Mutations in a nanobody designed against a bacterial phosphoadenosine phosphosulphate reductase domain-containing protein

The starting design is a 122-residue nanobody that lays all three CDR loops against a largely helical face of its target, a bacterial phosphoadenosine phosphosulphate reductase domain-containing protein. All structures and outcomes here are computed predictions, and no binding has been measured.

Target sequence: MSIIDEALNDLSKARSISAKALVAYSGGKDSLVVTDLAVRSFESVEGFFMYLVPGLECVERQLEEGRKWFGIKIRLYPHWIAAKYVREGVYCNDWHGNNDLPEWKLNDIYALAMQEAKIPFILTGAKRADSGWRRRFMTTNYKEAVRNPIAGWHKYDVLAYLRARHIPEPPSSGKSATGIDLSTPSLLWLHDTYPDDFKRLCEYFPFAEAVVWRRKFYGI

Starting nanobody: QVQLVESGGGLVQPGGSLRLSCAASGFTIRLFDMGWYRQAPGKQRELVARFITPARTDYADSVKGRFTISGDNAKNTVYLQMNSLKPEDTAVYYCNADDALGALRGKSNSYWGQGTQVTVSS

The two are predicted to dock like this:
Amino acid sequence: MSIIDEALNDLSKARSISAKALVAYSGGKDSLVVTDLAVRSFESVEGFFMYLVPGLECVERQLEEGRKWFGIKIRLYPHWIAAKYVREGVYCNDWHGNNDLPEWKLNDIYALAMQEAKIPFILTGAKRADSGWRRRFMTTNYKEAVRNPIAGWHKYDVLAYLRARHIPEPPSSGKSATGIDLSTPSLLWLHDTYPDDFKRLCEYFPFAEAVVWRRKFYGI
Amino acid sequence: QVQLVESGGGLVQPGGSLRLSCAASGFTIRLFDMGWYRQAPGKQRELVARFITPARTDYADSVKGRFTISGDNAKNTVYLQMNSLKPEDTAVYYCNADDALGALRGKSNSYWGQGTQVTVSS
């Protein structure tokens, strides 16, 4: 049985639960494959995207391209890691008074997305090949709410699918709007490519500007 | 067995309409890249309309705004609605199913129907 047939079998089981699918749409190569498989397998598909900073124009443009390409709605939710960054003072002041803020976790966002879409599961692009932990603990028979139809795929399989379907391969993770994080390479890329978006990110993470100053004065 | 059967062709006057049907068996149409091509006498087969995804379609410039491709998953059938027909649309129309996923199985298959004649003349 091919890896395609395995993925389609998993999606067929999910379809027996709901004719509608909800995809964790990260904009990365894996999520594009899962989205394409879903639009071919379900009566309708919705996506959701988790943003680090709301209102970045480069992110909105890339999401709109995905909405048009797949003919789907994509809802926005804050990324669970943003609250962690604020609590830890990553490029911002730590919040002594925020020790009682609710701890956001991935599953909290998943629950909200499922509730708003009225769909009882999420399809993700997670693969066992992505990490040792996933190799050991990601199963095809996991309970119901999180389904990983390409769990057995490798990077080559994902890229071959995109080529066969003529889906544009997204840029590598450190050079894409949907992959923005607080690493130095990501921040410099955003600054150099979308300076207004970098300014907006600095409204939330004011000390992120330091990476630009370090490069300017020290060449790093 | 994979089979594509076109129907709905015929003789029509300029400005008229026809609806072509392509009934597929042996596979699910949404899993294939479905489309319509045509071939006039002495000419090469050319794209008319095809799905890129279930939500995106591609049309030849010469038919844009006049022809519409659609699908009915319950009937496993693809349609081509042809309006405002012109003599230049006279051709044999072929349904095509391209198994782009076949590349992931080590082969790529393309299936064609027998064709249906469309003639547009006064």

Numbering is sequential along each chain and follows no antibody scheme. In CDR1, Arg30 and Leu31 hydrogen-bond to the target, and Asp33 forms salt bridges with target Arg40 and Arg165. CDR2 rests on target Val39, Arg40 and Trp69. CDR3 covers target Ile4, Ala160, Tyr161 and Ala164, and its Arg105 pairs with target Asp5. Each step mutates the working design, the best nanobody so far.

Step 1. L31F/A100V enlarges two residues: Leu31 in CDR1, which touches target Leu8 and hydrogen-bonds through its backbone to Arg165, and Ala100 in CDR3, which lies against target Ala164. The pair is predicted to impair binding severely and is discarded. The complex cannot be modelled with confidence, and this step cannot tell which mutation is responsible.

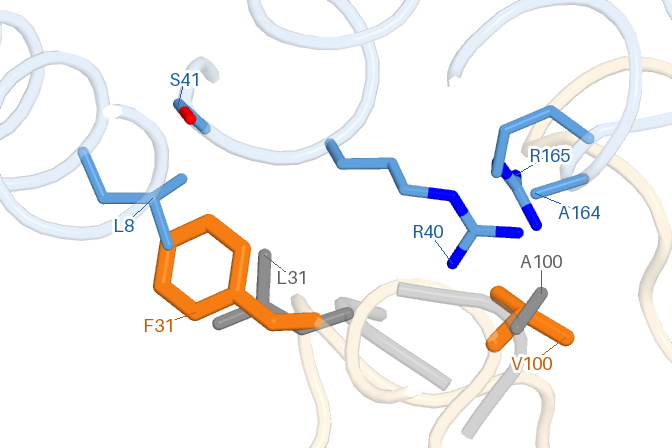
L31F/A100V near target Leu8, Arg40, Ala164 and Arg165, with old side chains in gray, new ones in orange and target residues in blue. These views use one predicted model apiece and draw its polar contacts as dashes; the description keeps to bonds found in a majority of the models.

Step 2. L101F replaces the CDR3 leucine that contacts target Ile4, Tyr161 and Arg165. The modelled interaction gets stronger, and the mutation is kept. Phe101 adds target Leu8, Leu37 and Arg40 to those partners, suggesting that the ring fills a recess that leucine only partly occupies. CDR1 adjusts as well: Leu31 loses its earlier contacts, Phe32 gains a backbone hydrogen bond to target Arg40, and Arg30 gives up target Val39, touches Ser41 and nears the like-charged Arg15.

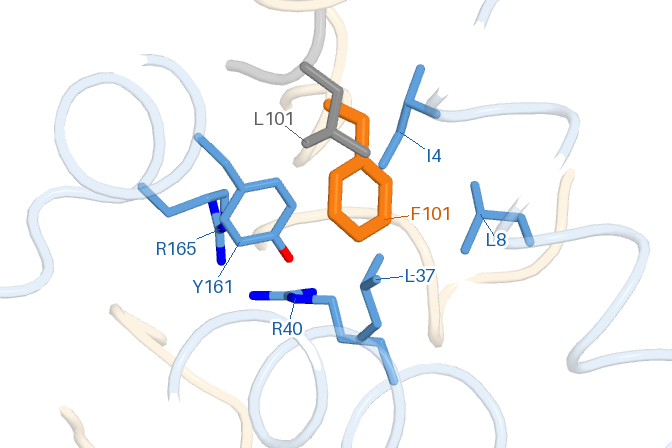
L101F among target Ile4, Leu8, Leu37, Arg40, Tyr161 and Arg165.

Step 3. L31V/F32L alters two CDR1 neighbours of target Arg40, which Leu31 now leans on and Phe32 binds through its backbone. The variant is far inferior by the score and is dropped. No reliable binding geometry emerges. The smaller side chains may support the loop less well, though their effects cannot be separated.

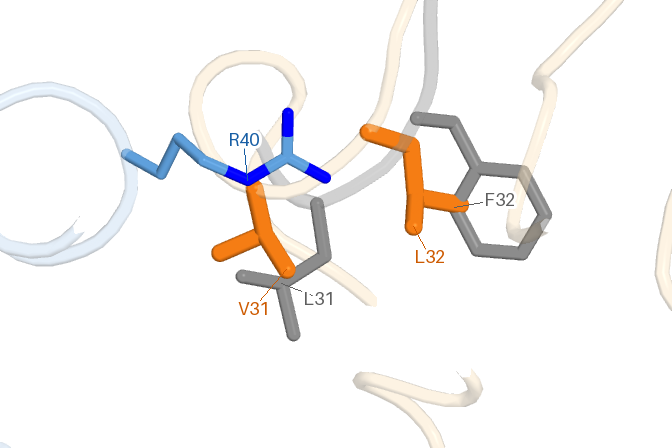
L31V/F32L beside target Arg40.

Step 4. L31F alone puts an aromatic ring in place of the leucine resting on target Arg40. It is predicted to improve binding and joins the working design. Phe31 has the same partner, while Arg30 loses its contact with target Ser41. A flat ring may cover the arginine better than leucine does. This casts suspicion on A100V in step 1, although position 101 has also changed since then.

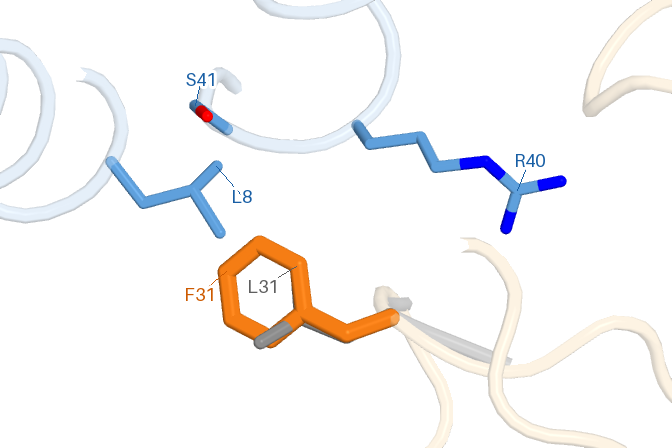
L31F with target Leu8, Arg40 and Ser41.

Step 5. L104W enlarges the CDR3 leucine lying across target Ile4, Tyr161 and Ala164. The modelled interaction gets much weaker, so leucine stays. Trp104 keeps these partners and adds target Ala160, so the contacts do not explain the decline. The indole may be too bulky to settle here without disturbing the loop.

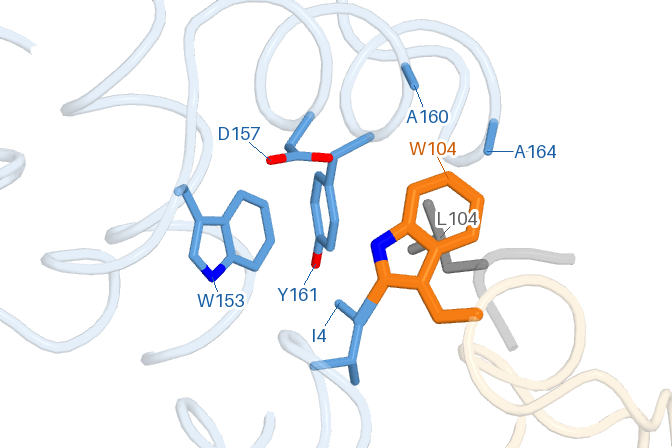
L104W near target Ile4, Ala160, Tyr161 and Ala164.

Step 6. A100Q introduces a longer, polar side chain at Ala100, whose backbone now hydrogen-bonds to target Arg165. By the score the result is greatly inferior, and it is set aside. The model finds no convincing placement for the nanobody. Together with step 1, this suggests that position 100 has little room for more than a methyl group.

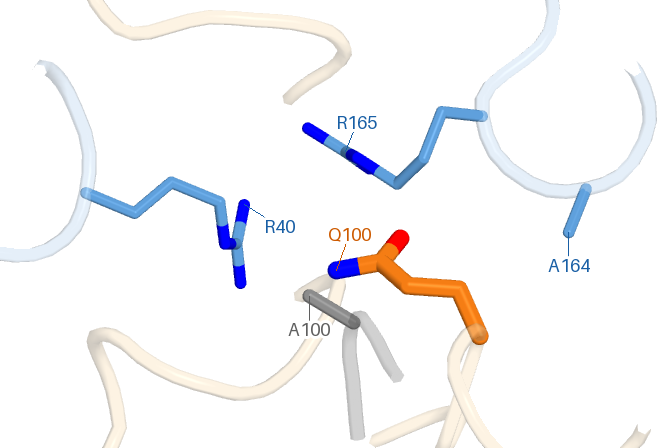
A100Q near target Arg40, Ala164 and Arg165.

Step 7. D33L exchanges the CDR1 aspartate that bridges target Arg40 and Arg165 for a hydrophobic residue of similar size. Binding is predicted to be badly impaired, and Asp33 is retained. The nanobody's position becomes uncertain, probably because leucine leaves two positive charges without their shared counter-ion.

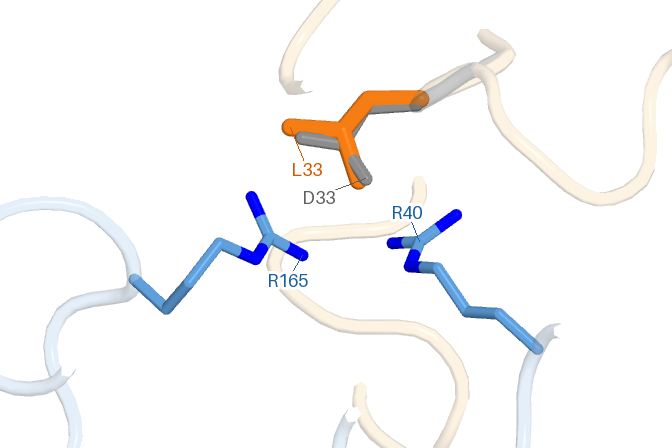
D33L beside target Arg40 and Arg165, with the variant laid onto the earlier design's pose.

Step 8. R56M removes the charge from the CDR2 arginine that lies against target Trp69. The modelled interaction weakens, and the working design is unchanged. Met56 still touches Trp69 and reaches target His166, while binder Pro54 and Ala55 gain contacts with target Gly71 and Trp69, respectively. The extra packing may not make up for losing a cation next to the tryptophan ring.

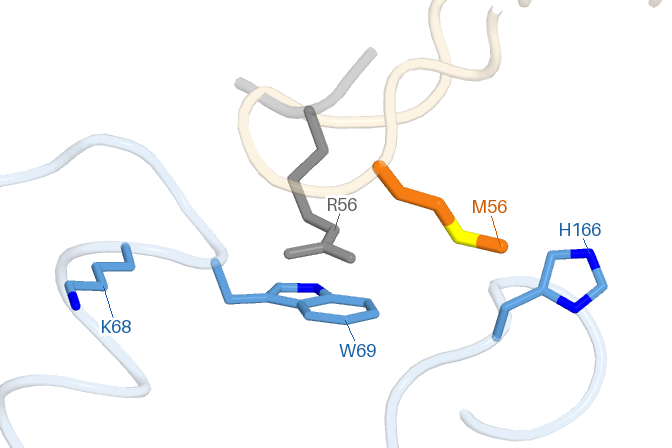
R56M with target Lys68, Trp69 and His166.

Step 9. F101Y/K107E adds a hydroxyl to Phe101, seated among target Ile4, Leu8, Leu37, Arg40, Tyr161 and Arg165, and reverses the charge of CDR3 Lys107, which has no consistent target partner. This variant is superior by the score and becomes the working design. Tyr101 keeps the same neighbours, Glu107 also lacks a stable contact, and Arg30 gains a hydrogen bond to the backbone of target Arg40. The hydroxyl might suit the polar part of the recess, or the lower positive charge might suit an arginine-rich site; neither mutation can be credited alone.

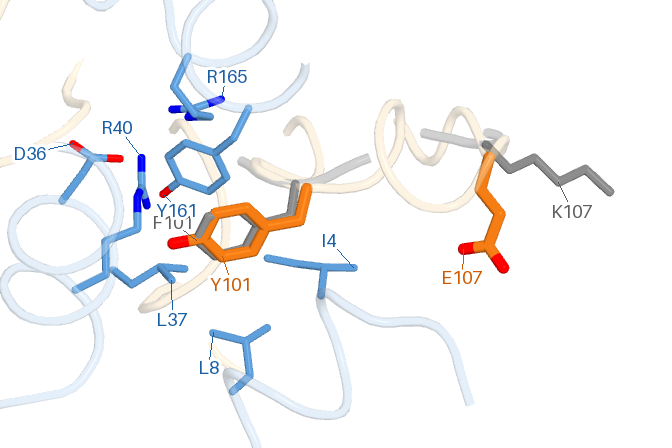
F101Y/K107E, with target Ile4, Leu8, Asp36, Leu37, Arg40, Tyr161 and Arg165 drawn.

Step 10. A55N/L104P changes Ala55 in CDR2, which only grazes target Lys68 to Gly71, and Leu104, which covers target Ile4, Ala160, Tyr161 and Ala164. A large impairment of binding is predicted, and neither mutation is carried forward. No dependable model of the complex results. Proline could shrink the hydrophobic contact and distort CDR3, but Asn55 may also contribute.

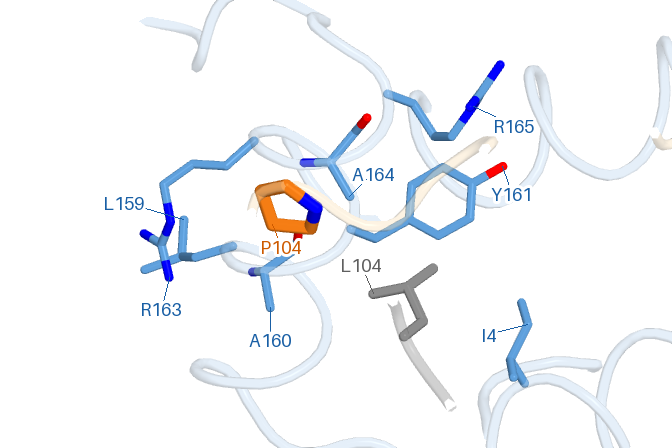
L104P near target Ile4, Ala160, Tyr161 and Ala164, with the variant laid onto the earlier design's pose.

Step 11. R105Y substitutes the CDR3 arginine that both packs against and forms a salt bridge with target Asp5. The variant proves far inferior by the score and is rejected. Tyr105 hydrogen-bonds to target Ser2 and Asp5 and touches Ile4, while Tyr101 loses contact with target Arg40. Neutral hydrogen bonds seem a poor exchange for arginine's charge pairing and fit.

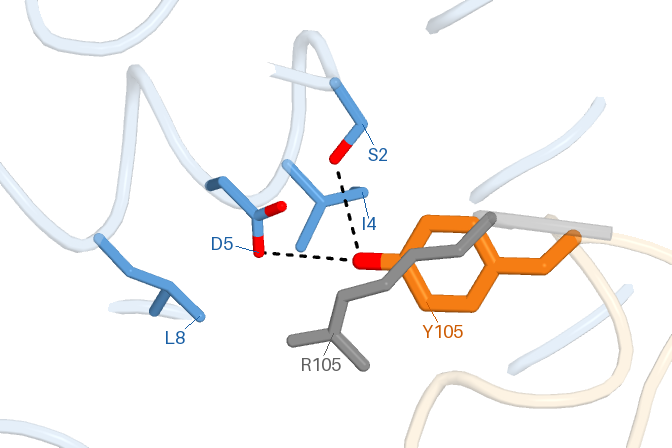
R105Y with target Ser2, Ile4, Asp5 and Leu8.

Step 12. F32W/R105K enlarges Phe32, whose backbone binds target Arg40, and shortens the positive side chain paired with target Asp5. The modelled interaction becomes markedly weaker, and both original residues remain. The backbone bond and the salt bridge survive, although Lys105 packs against target Ser2 instead of Asp5. Arginine's shape may matter beyond its charge, or Trp32 may crowd CDR1; the contacts do not settle the question.

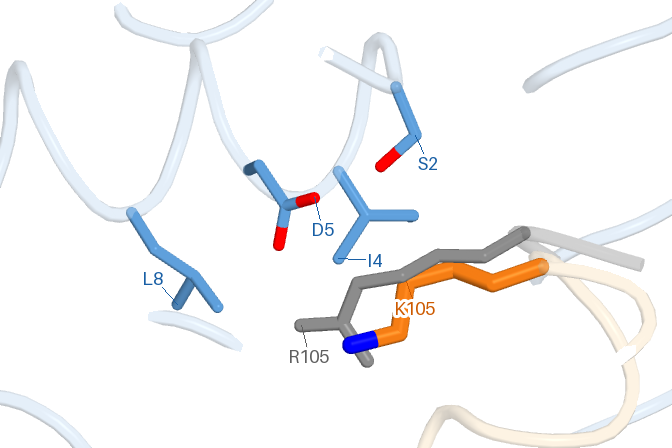
R105K with target Ser2, Ile4, Asp5 and Leu8.

Step 13. F31L restores the starting leucine where Phe31 now contacts target Leu8 and Arg40. The reversal is predicted to impair binding, so phenylalanine is kept. Leu31 only brushes those two residues. In agreement with step 4, the ring's greater reach and flat face appear useful here.

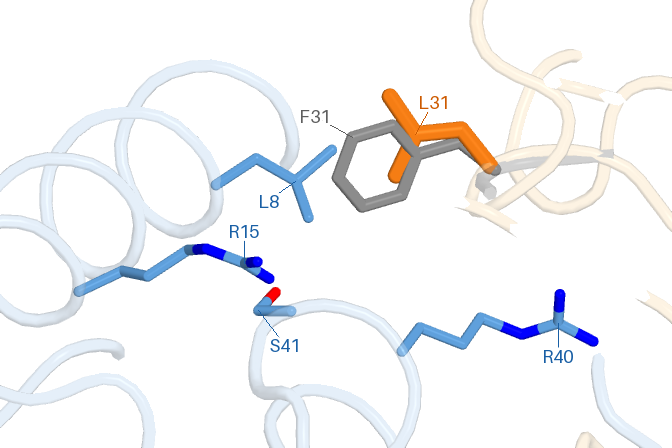
F31L near target Leu8, Arg15, Arg40 and Ser41.

Step 14. D33Y places a neutral aromatic residue at the aspartate that pairs with target Arg40 and Arg165. The modelled interaction is far weaker, and the mutation is not adopted. The nanobody docks differently, with Tyr33 against the target's own Leu101 and Pro102. As in step 7, the original arrangement appears to depend on the carboxylate.

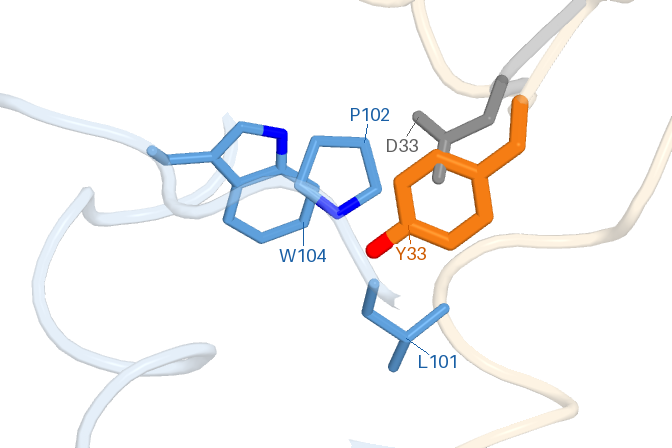
D33Y near target Leu101, Pro102 and Trp104, with the old binder laid onto the new pose.

Step 15. Y101Q swaps the ring enclosed by target Ile4, Leu8, Leu37, Arg40, Tyr161 and Arg165 for a flexible amide side chain. The result is greatly inferior by the score, and Tyr101 stays. No trustworthy pose is found. Glutamine presumably lacks the hydrophobic surface that leucine offers in part and the aromatic residues supply more fully.

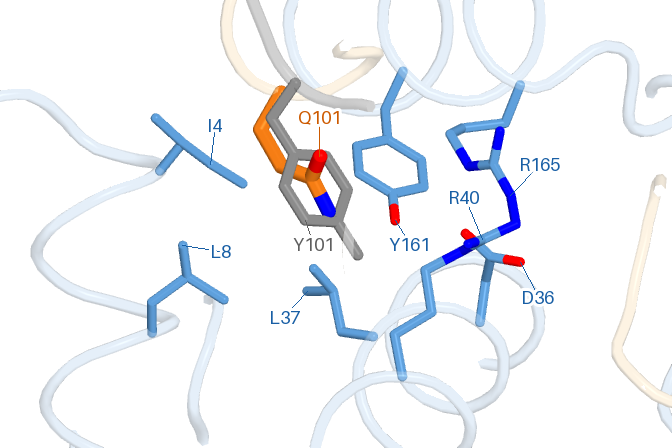
Y101Q among target Ile4, Leu8, Leu37, Arg40, Tyr161 and Arg165.

The best design overall is that of step 9, which differs from the start by L31F/L101Y/K107E. It is far superior to the start by the score, and its interface is modelled with confidence.

Final nanobody: QVQLVESGGGLVQPGGSLRLSCAASGFTIRFFDMGWYRQAPGKQRELVARFITPARTDYADSVKGRFTISGDNAKNTVYLQMNSLKPEDTAVYYCNADDAYGALRGESNSYWGQGTQVTVSS

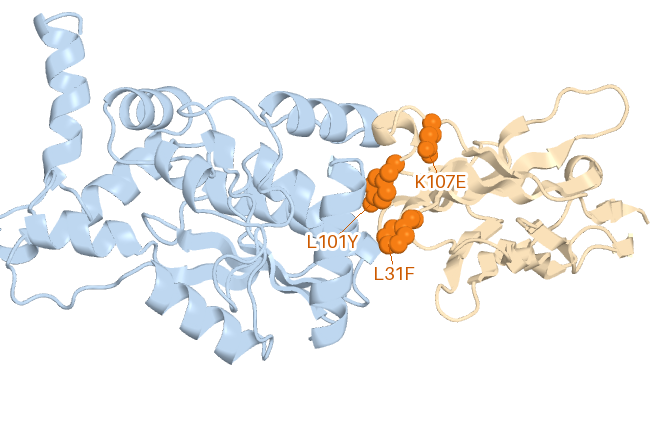
The whole final complex, with the target in pale blue, the binder in pale orange and the side chains that differ from the start as orange spheres.

On this target, the predictions favor an interface built around its Arg40 and Arg165. Binder position 33 needs an acidic side chain to bridge them, and backbone hydrogen bonds from positions 30, 32, 52 and 100 add support. Aromatic rings are preferred at 101, in the recess lined by target Ile4, Leu8, Leu37 and Tyr161, and at 31, against target Leu8 and Arg40. Among the residues tried, the models favor alanine at 100, leucine at 104, arginine at 105 facing target Asp5, and arginine at 56, which in the final complex lies on target Trp69 and pairs with Asp36. The changes to avoid are removing the charge at 33, 56 or 105, adding bulk at 100 or 104, and replacing the ring at 101 with a flexible polar side chain, even where a substitution brings more contacts.